Researcher: This site on alkylmercury lyase from Actinomycetes offers a strand with backbone groups that can hydrogen-bond, amid hydrophobic and polar side chains. How does a binder make up for the water it displaces from them?

The target sequence: MKVELLHIVGCPNTDVAEANARAALDALGFRAVPVELVTIRTEAEAVSTRFGGSPTILVDGVDLFPTAPVRSLACRVYATRNGFAGAPTQEQIEAALRGASR

The starting minibinder, 78 residues long: MMRLLEIEELPDGPGTLRLRVQADGFPPFTVSARVEGDRANILFVQLKPGYVQLFWADKGAELVRFVQREYRRWRAAQ

Modelled complex:
Amino acid sequence: MKVELLHIVGCPNTDVAEANARAALDALGFRAVPVELVTIRTEAEAVSTRFGGSPTILVDGVDLFPTAPVRSLACRVYATRNGFAGAPTQEQIEAALRGASR
Amino acid sequence: MMRLLEIEELPDGPGTLRLRVQADGFPPFTVSARVEGDRANILFVQLKPGYVQLFWADKGAELVRFVQREYRRWRAAQ
């Protein structure tokens, strides 16, 4: 399993997204799986990846929260049980990882 | 004021709608929502950098109501 966190330069939510992803992986027993940061700097990079706005979490190259791809540097706001947030919660990531597991 | 530009069901996310929305003060942005019967529940929003802060004020609640209204209209027209 490969976990990538795609973000744009200056995204204020990168650290929270990384922490939530780390916590979710640990909670599910994936302690040896790193969260690899990938900086999206250009529109060409956004187009060539499965970037869905900063932050995007890919598992084995697939967006953990399926969406239409964006062709530009963009932000992604997640709806959570506590309102809109700049990153998915640990609980959302855990649930999505369980749904993606085979 | 919000206007619906597009609405479609995503083929790769069963029960997930993609809406393109125009709101005063924002460039057009994209909403993804999960459908559960008569409800369309927002999953996430994709928008240009620099506009996220404006989104947090009152726009979140307005967007929720807007998406629900537009989903019901779209569903009735199917």

Modeller: Every structure and outcome here is computed, not measured. The binder's fourth strand pairs with target Cys75, Val77 and Ala79, while its helix covers target Val77 and Phe84. Each variant is built on the running best and compared with it.

Researcher: Binder Leu47, on the fourth strand, touches target Cys75 and shares a backbone hydrogen bond with it. Does Leu47 to Trp cost us any binding?

Modeller: Yes, a great deal of predicted binding is lost. No reliable bound arrangement emerges, perhaps because the indole is too bulky beside the paired strands.

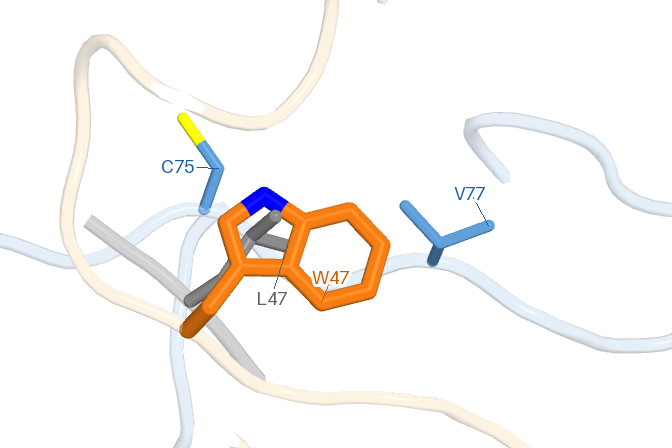
Binder Leu47 to Trp near target Cys75 and Val77, with the old side chain gray, the new one orange and target residues blue. Throughout, dashed lines are the polar contacts of just the one model drawn; the text goes by what most predictions agree on, which may be fewer bonds.

Researcher: On the same strand, Phe44 rests against target Phe65, Thr67, Arg76 and Tyr78. After Phe44 to Ser, is binding more or less avid?

Modeller: More avid, by prediction, so Ser44 is kept. It still touches Arg76 and Tyr78 and now hydrogen-bonds to Arg76, while binder Thr16 and Val45 gain packing against target Pro66 and Val77, respectively. A small hydroxyl probably suits the arginine and lets the strands settle together.

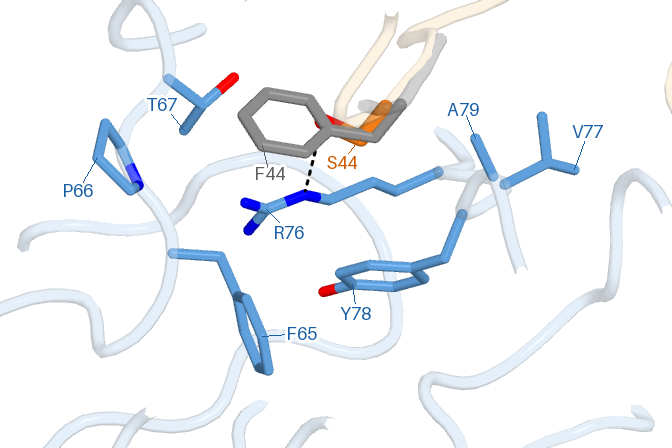
Binder Phe44 to Ser among target Phe65, Thr67, Arg76 and Tyr78.

Researcher: Binder Thr30, on the third strand, only grazes target Ala68. Is Thr30 to Leu an upgrade?

Modeller: More of a sidegrade in the predictions, so Thr30 stays. Leucine merely brushes target Val70, and presumably buries too little surface to matter.

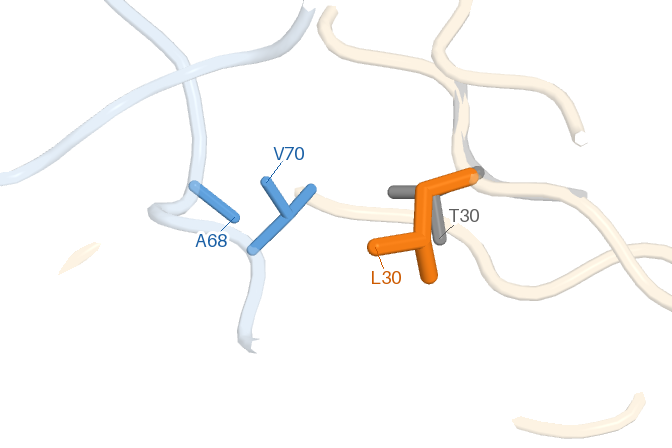
Binder Thr30 to Leu near target Ala68 and Val70.

Researcher: Binder Ser44 bonds to target Arg76, and the helix's Leu63 hardly reaches target Phe84. Is Ser44 to Val with Leu63 to Ile worth pursuing?

Modeller: No, it is predicted to bind worse. Ile63 packs against Phe84, and Val44 still touches target Arg76 and Tyr78, but the hydrogen bond is gone. Losing the hydroxyl may be responsible, though the two substitutions cannot be separated.

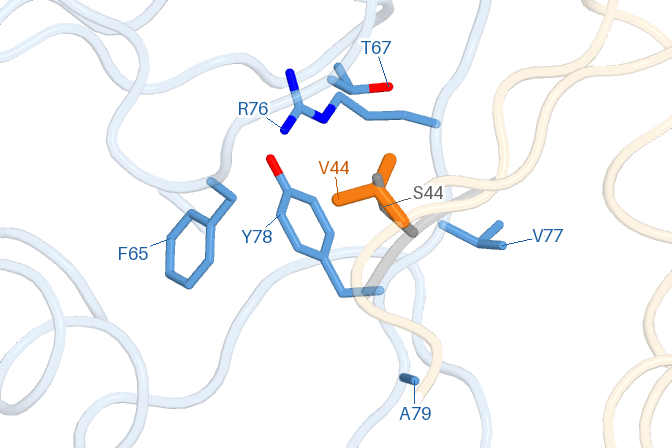
Binder Ser44 to Val near target Arg76 and Tyr78.

Researcher: Ser32, on the binder's third strand, hydrogen-bonds to target Thr67, and Leu47 pairs with target Cys75. Would Ser32 to Glu with Leu47 to Tyr be preferred over the running best?

Modeller: No, the running best is expected to bind far better. The variant has no dependable placement on the target. Another large ring at 47 is a plausible cause, but the glutamate could contribute.

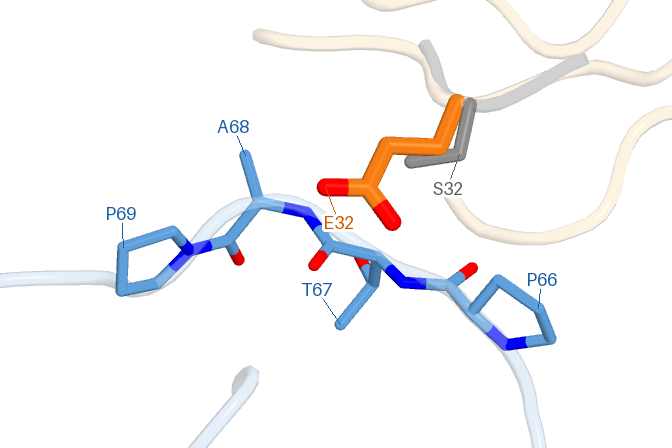
Binder Ser32 to Glu, overlaid on the earlier pose, near target Pro66, Thr67 and Ala68.

Researcher: Trp56, in the binder's helix, lies against target Val77 and Phe84. What does Trp56 to Met do to complex formation?

Modeller: Complex formation is predicted to be favoured, and Met56 is carried forward. It keeps both contacts and adds target Ala85. A flexible chain may follow this hydrophobic surface better than a rigid ring.

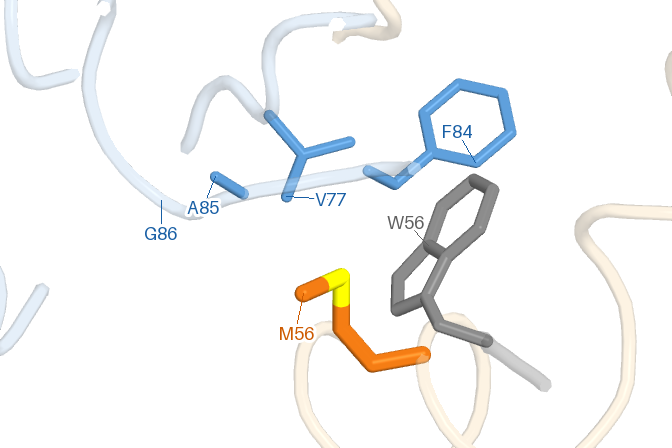
Binder Trp56 to Met beside target Val77, Phe84 and Ala85.

Researcher: Binder Leu47 now touches target Val77 as well as pairing with Cys75. Does Leu47 to Ala cost anything?

Modeller: Yes, modelled binding falls sharply. The backbone bond survives, but the Val77 contact goes, as does binder Ser44's bond to target Arg76. Since tryptophan also fares badly, the position seems to need intermediate bulk.

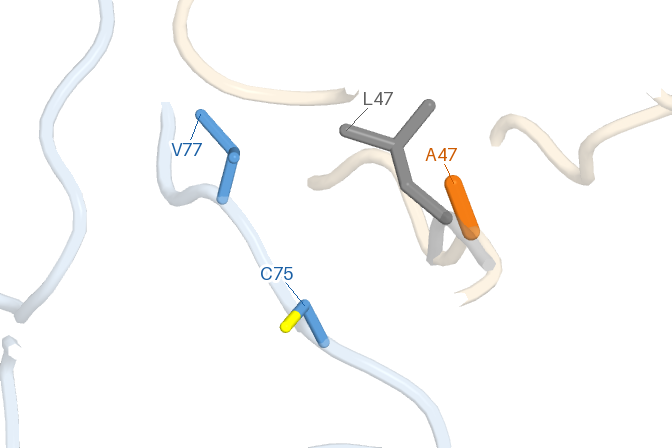
Binder Leu47 to Ala near target Cys75 and Val77.

Researcher: Val45, midway along the binder's pairing strand, meets target Val77 through both backbone bonding and packing. After Val45 to Asp, does the binder hold on more or less avidly?

Modeller: Far less avidly, the predictions suggest, and no trustworthy complex appears. Burying a carboxylate against a hydrophobic patch would strip away its water with little compensation.

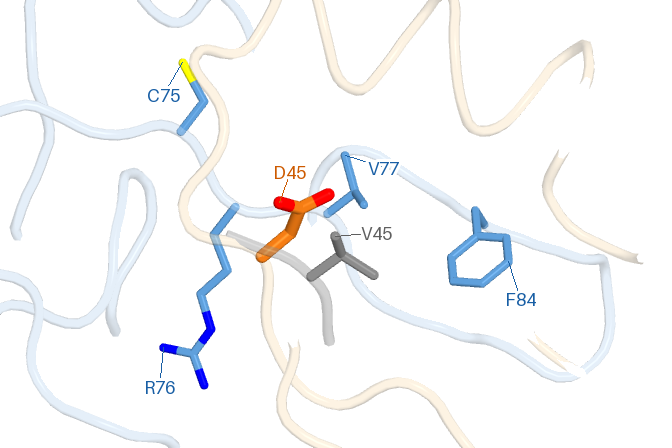
Binder Val45 to Asp, overlaid on the earlier pose, near target Val77 and Phe84.

Researcher: Binder Leu43 pairs with the backbone of target Ala79, and Gly60 in the helix just skims target Phe84. Is Leu43 to Ile with Gly60 to Gln an upgrade?

Modeller: Yes, a large predicted upgrade, and both are kept. Ile43 retains the pairing and reaches target Phe65. Gln60 lies against Phe84 and hydrogen-bonds to its backbone, although binder Met56 loses target Val77. Either substitution, or both, could supply the gain.

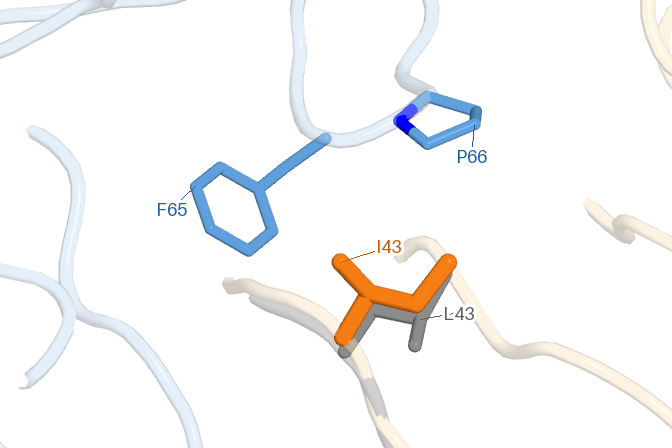
Binder Leu43 to Ile near target Phe65 and Pro66.

Researcher: Given that binder Gln60 both touches and bonds to target Phe84, is Gln60 to Leu worth pursuing?

Modeller: No, computed binding is far worse. Leucine still contacts Phe84, but its side chain cannot hydrogen-bond. That suggests glutamine's amide supplies something that bulk alone does not.

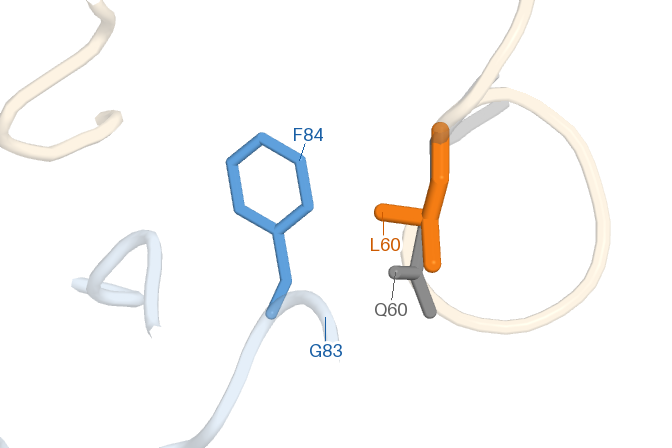
Binder Gln60 to Leu beside target Gly83 and Phe84.

Researcher: Binder Met56 currently touches target Phe84 and Ala85. Would changing Met56 to Trp again be preferred in this setting?

Modeller: No, the running best is predicted to bind better. Tryptophan keeps only Phe84 of those two. Methionine is thus preferred in two backgrounds, which supports the idea that it fits this surface more easily.

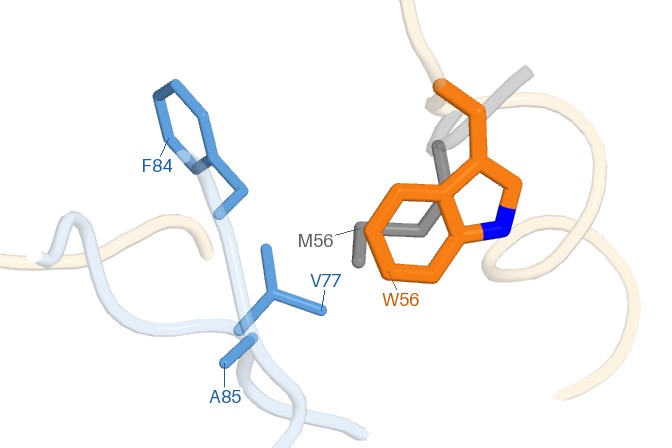
Binder Met56 to Trp beside target Val77, Phe84 and Ala85.

Researcher: Val52, in the binder's helix, sits against target Cys75 and Val77. What do you predict for Val52 to Met?

Modeller: Complex formation is predicted to be disfavoured. Methionine touches the same two residues, so the contacts do not explain it. Immobilising a longer chain for no new partner is one possible cost.

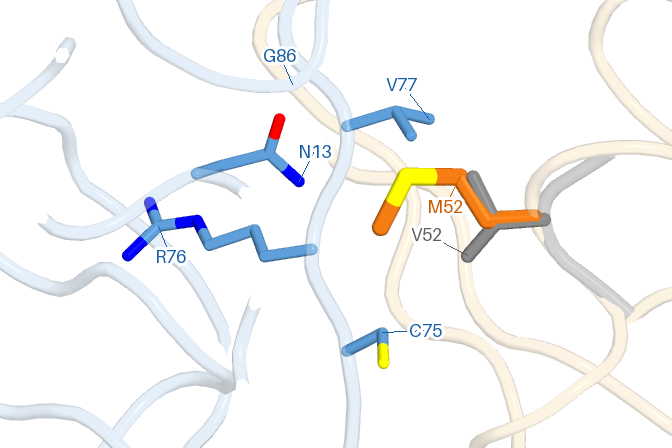
Binder Val52 to Met near target Cys75 and Val77.

Researcher: Binder Val45 pairs with target Val77 and now nestles against both Val77 and Phe84. Does Val45 to Pro cost us binding?

Modeller: Yes, the predicted loss is large. Those contacts persist, but others shift: binder Ile42 and Ile43 lose their packing against target Ala79 and Phe65, respectively. Proline lacks a backbone NH and restricts the chain, so it probably distorts the strand even though a backbone bond remains.

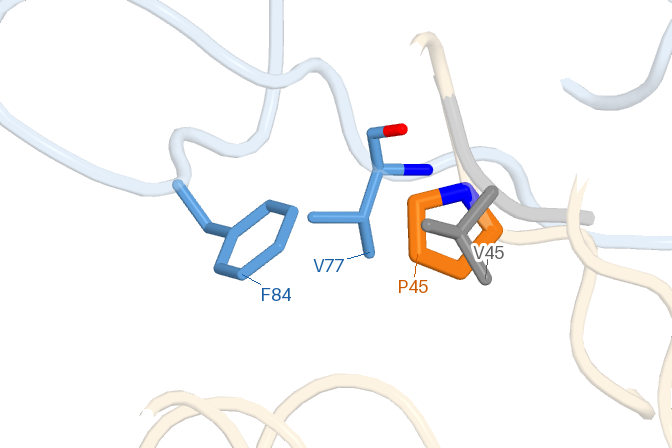
Binder Val45 to Pro beside target Val77 and Phe84.

Researcher: Binder Ser32 bonds to target Thr67, and the helix's Val64 touches target Phe84. After Ser32 to Gln with Val64 to Phe, is binding more or less avid?

Modeller: Much less avid, as modelled. Both new residues keep those contacts, while binder Arg18 loses target Ala68 and the helix gains some packing. Crowding is possible, but the contacts neither explain the drop nor single out a substitution.

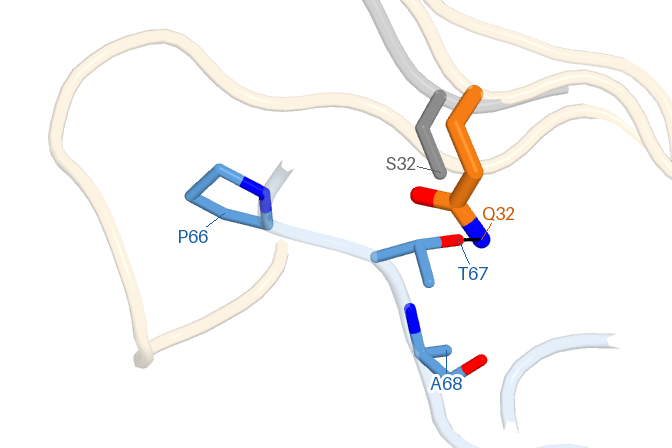
Binder Ser32 to Gln near target Pro66, Thr67 and Ala68.

Researcher: Lys59, in the binder's helix, has no lasting contact with the target. Is Lys59 to Val an upgrade?

Modeller: No, a large predicted downgrade. Valine makes no consistent contact either, yet binder Ile43 loses target Phe65, and Ser44 loses its bond to target Arg76 and its packing against Tyr78. The effect looks indirect, perhaps because beta-branched valine suits helices poorly.

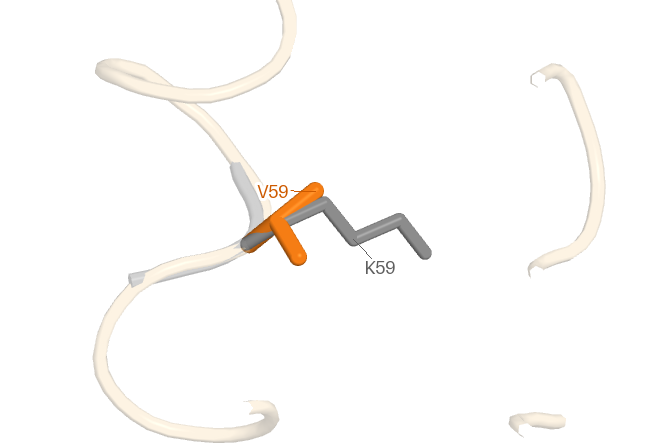
Binder Lys59 to Val, with no target residue near enough to draw.

Researcher: Binder Val45 and Leu47 pair with target Val77 and Cys75, and Val45 also touches target Phe84. Is Val45 to Leu with Leu47 to Phe worth pursuing?

Modeller: No, it is expected to bind far worse. The pairing holds, but binder Phe55 loses Val77 and binder Val64 loses Phe84, which Leu63 now touches. Larger strand residues may displace the helix, though neither can be blamed alone.

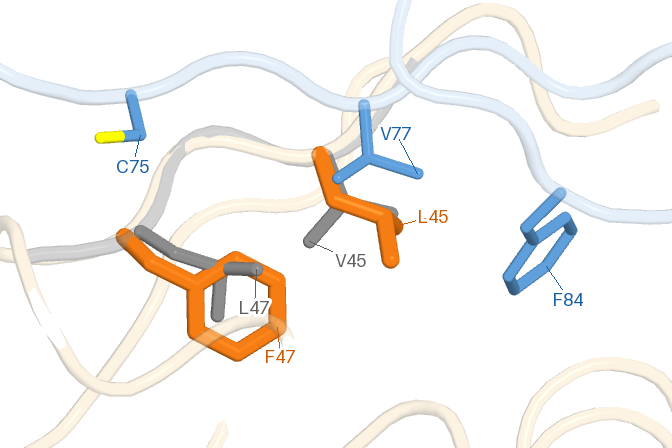
Binder Val45 to Leu and Leu47 to Phe near target Cys75, Val77 and Phe84.

Researcher: Binder Ile43 touches target Phe65 and pairs with Ala79. Would Ile43 to Met be preferred over the running best?

Modeller: No, the running best has better predicted binding. Methionine keeps the backbone bond but misses Phe65, as leucine does. Isoleucine's beta branch probably suits the strand and directs its side chain toward that ring.

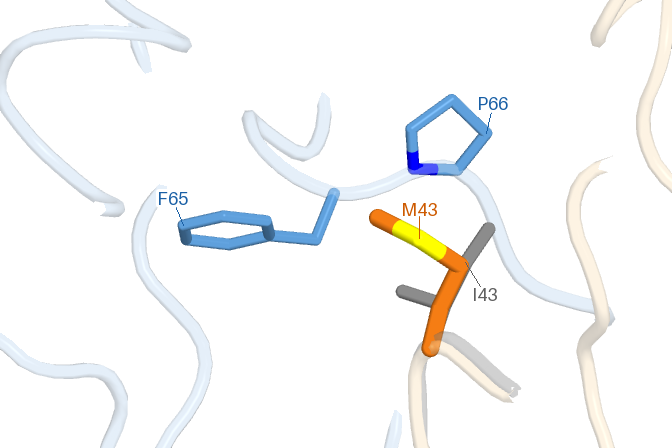
Binder Ile43 to Met near target Phe65 and Pro66.

Researcher: Which design ranks highest overall?

Modeller: The one combining Leu43 to Ile, Phe44 to Ser, Trp56 to Met and Gly60 to Gln. It is predicted to bind far better than the start, with a confidently modelled interface.

Its sequence: MMRLLEIEELPDGPGTLRLRVQADGFPPFTVSARVEGDRANIISVQLKPGYVQLFMADKQAELVRFVQREYRRWRAAQ

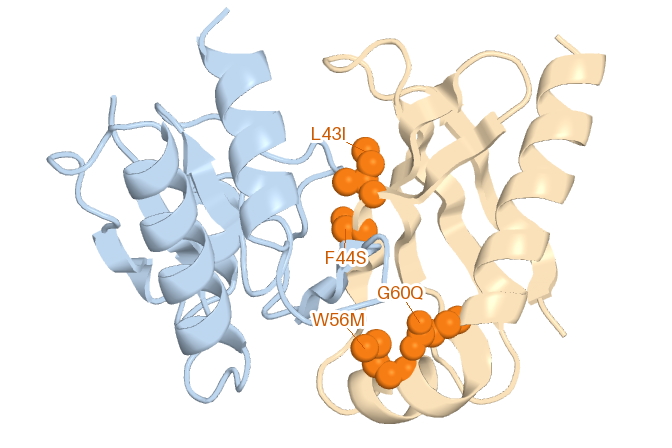
The whole final complex, with the target pale blue, the binder pale orange and side chains that differ from the start as orange spheres.

Researcher: What does this target want from a binder?

Modeller: The predictions favour a strand paired with target Cys75, Val77 and Ala79, carrying closely fitted side chains. That means isoleucine at binder position 43 toward target Phe65, a small hydroxyl at 44 for target Arg76, valine at 45 against target Val77 and Phe84, and leucine at 47.

On the helix, they favour compact Val52, flexible Met56 and the amide of Gln60, which reaches the backbone of target Phe84. Binder Ile42, Phe55 and Val64 also surround that phenylalanine. Around the edges, binder Ser32 and Gln46 hydrogen-bond to target Thr67, Pro49 covers target Leu73 to Cys75, and Asp12 forms a salt bridge with target Arg50, though no variant isolates these supporting contacts.

The predictions argue against charge or proline at 45, aromatic rings or alanine at 47, methionine at 43 or 52, and leucine at 60. They also disfavour valine at 59, so even a position with no regular target contact needs choosing with care.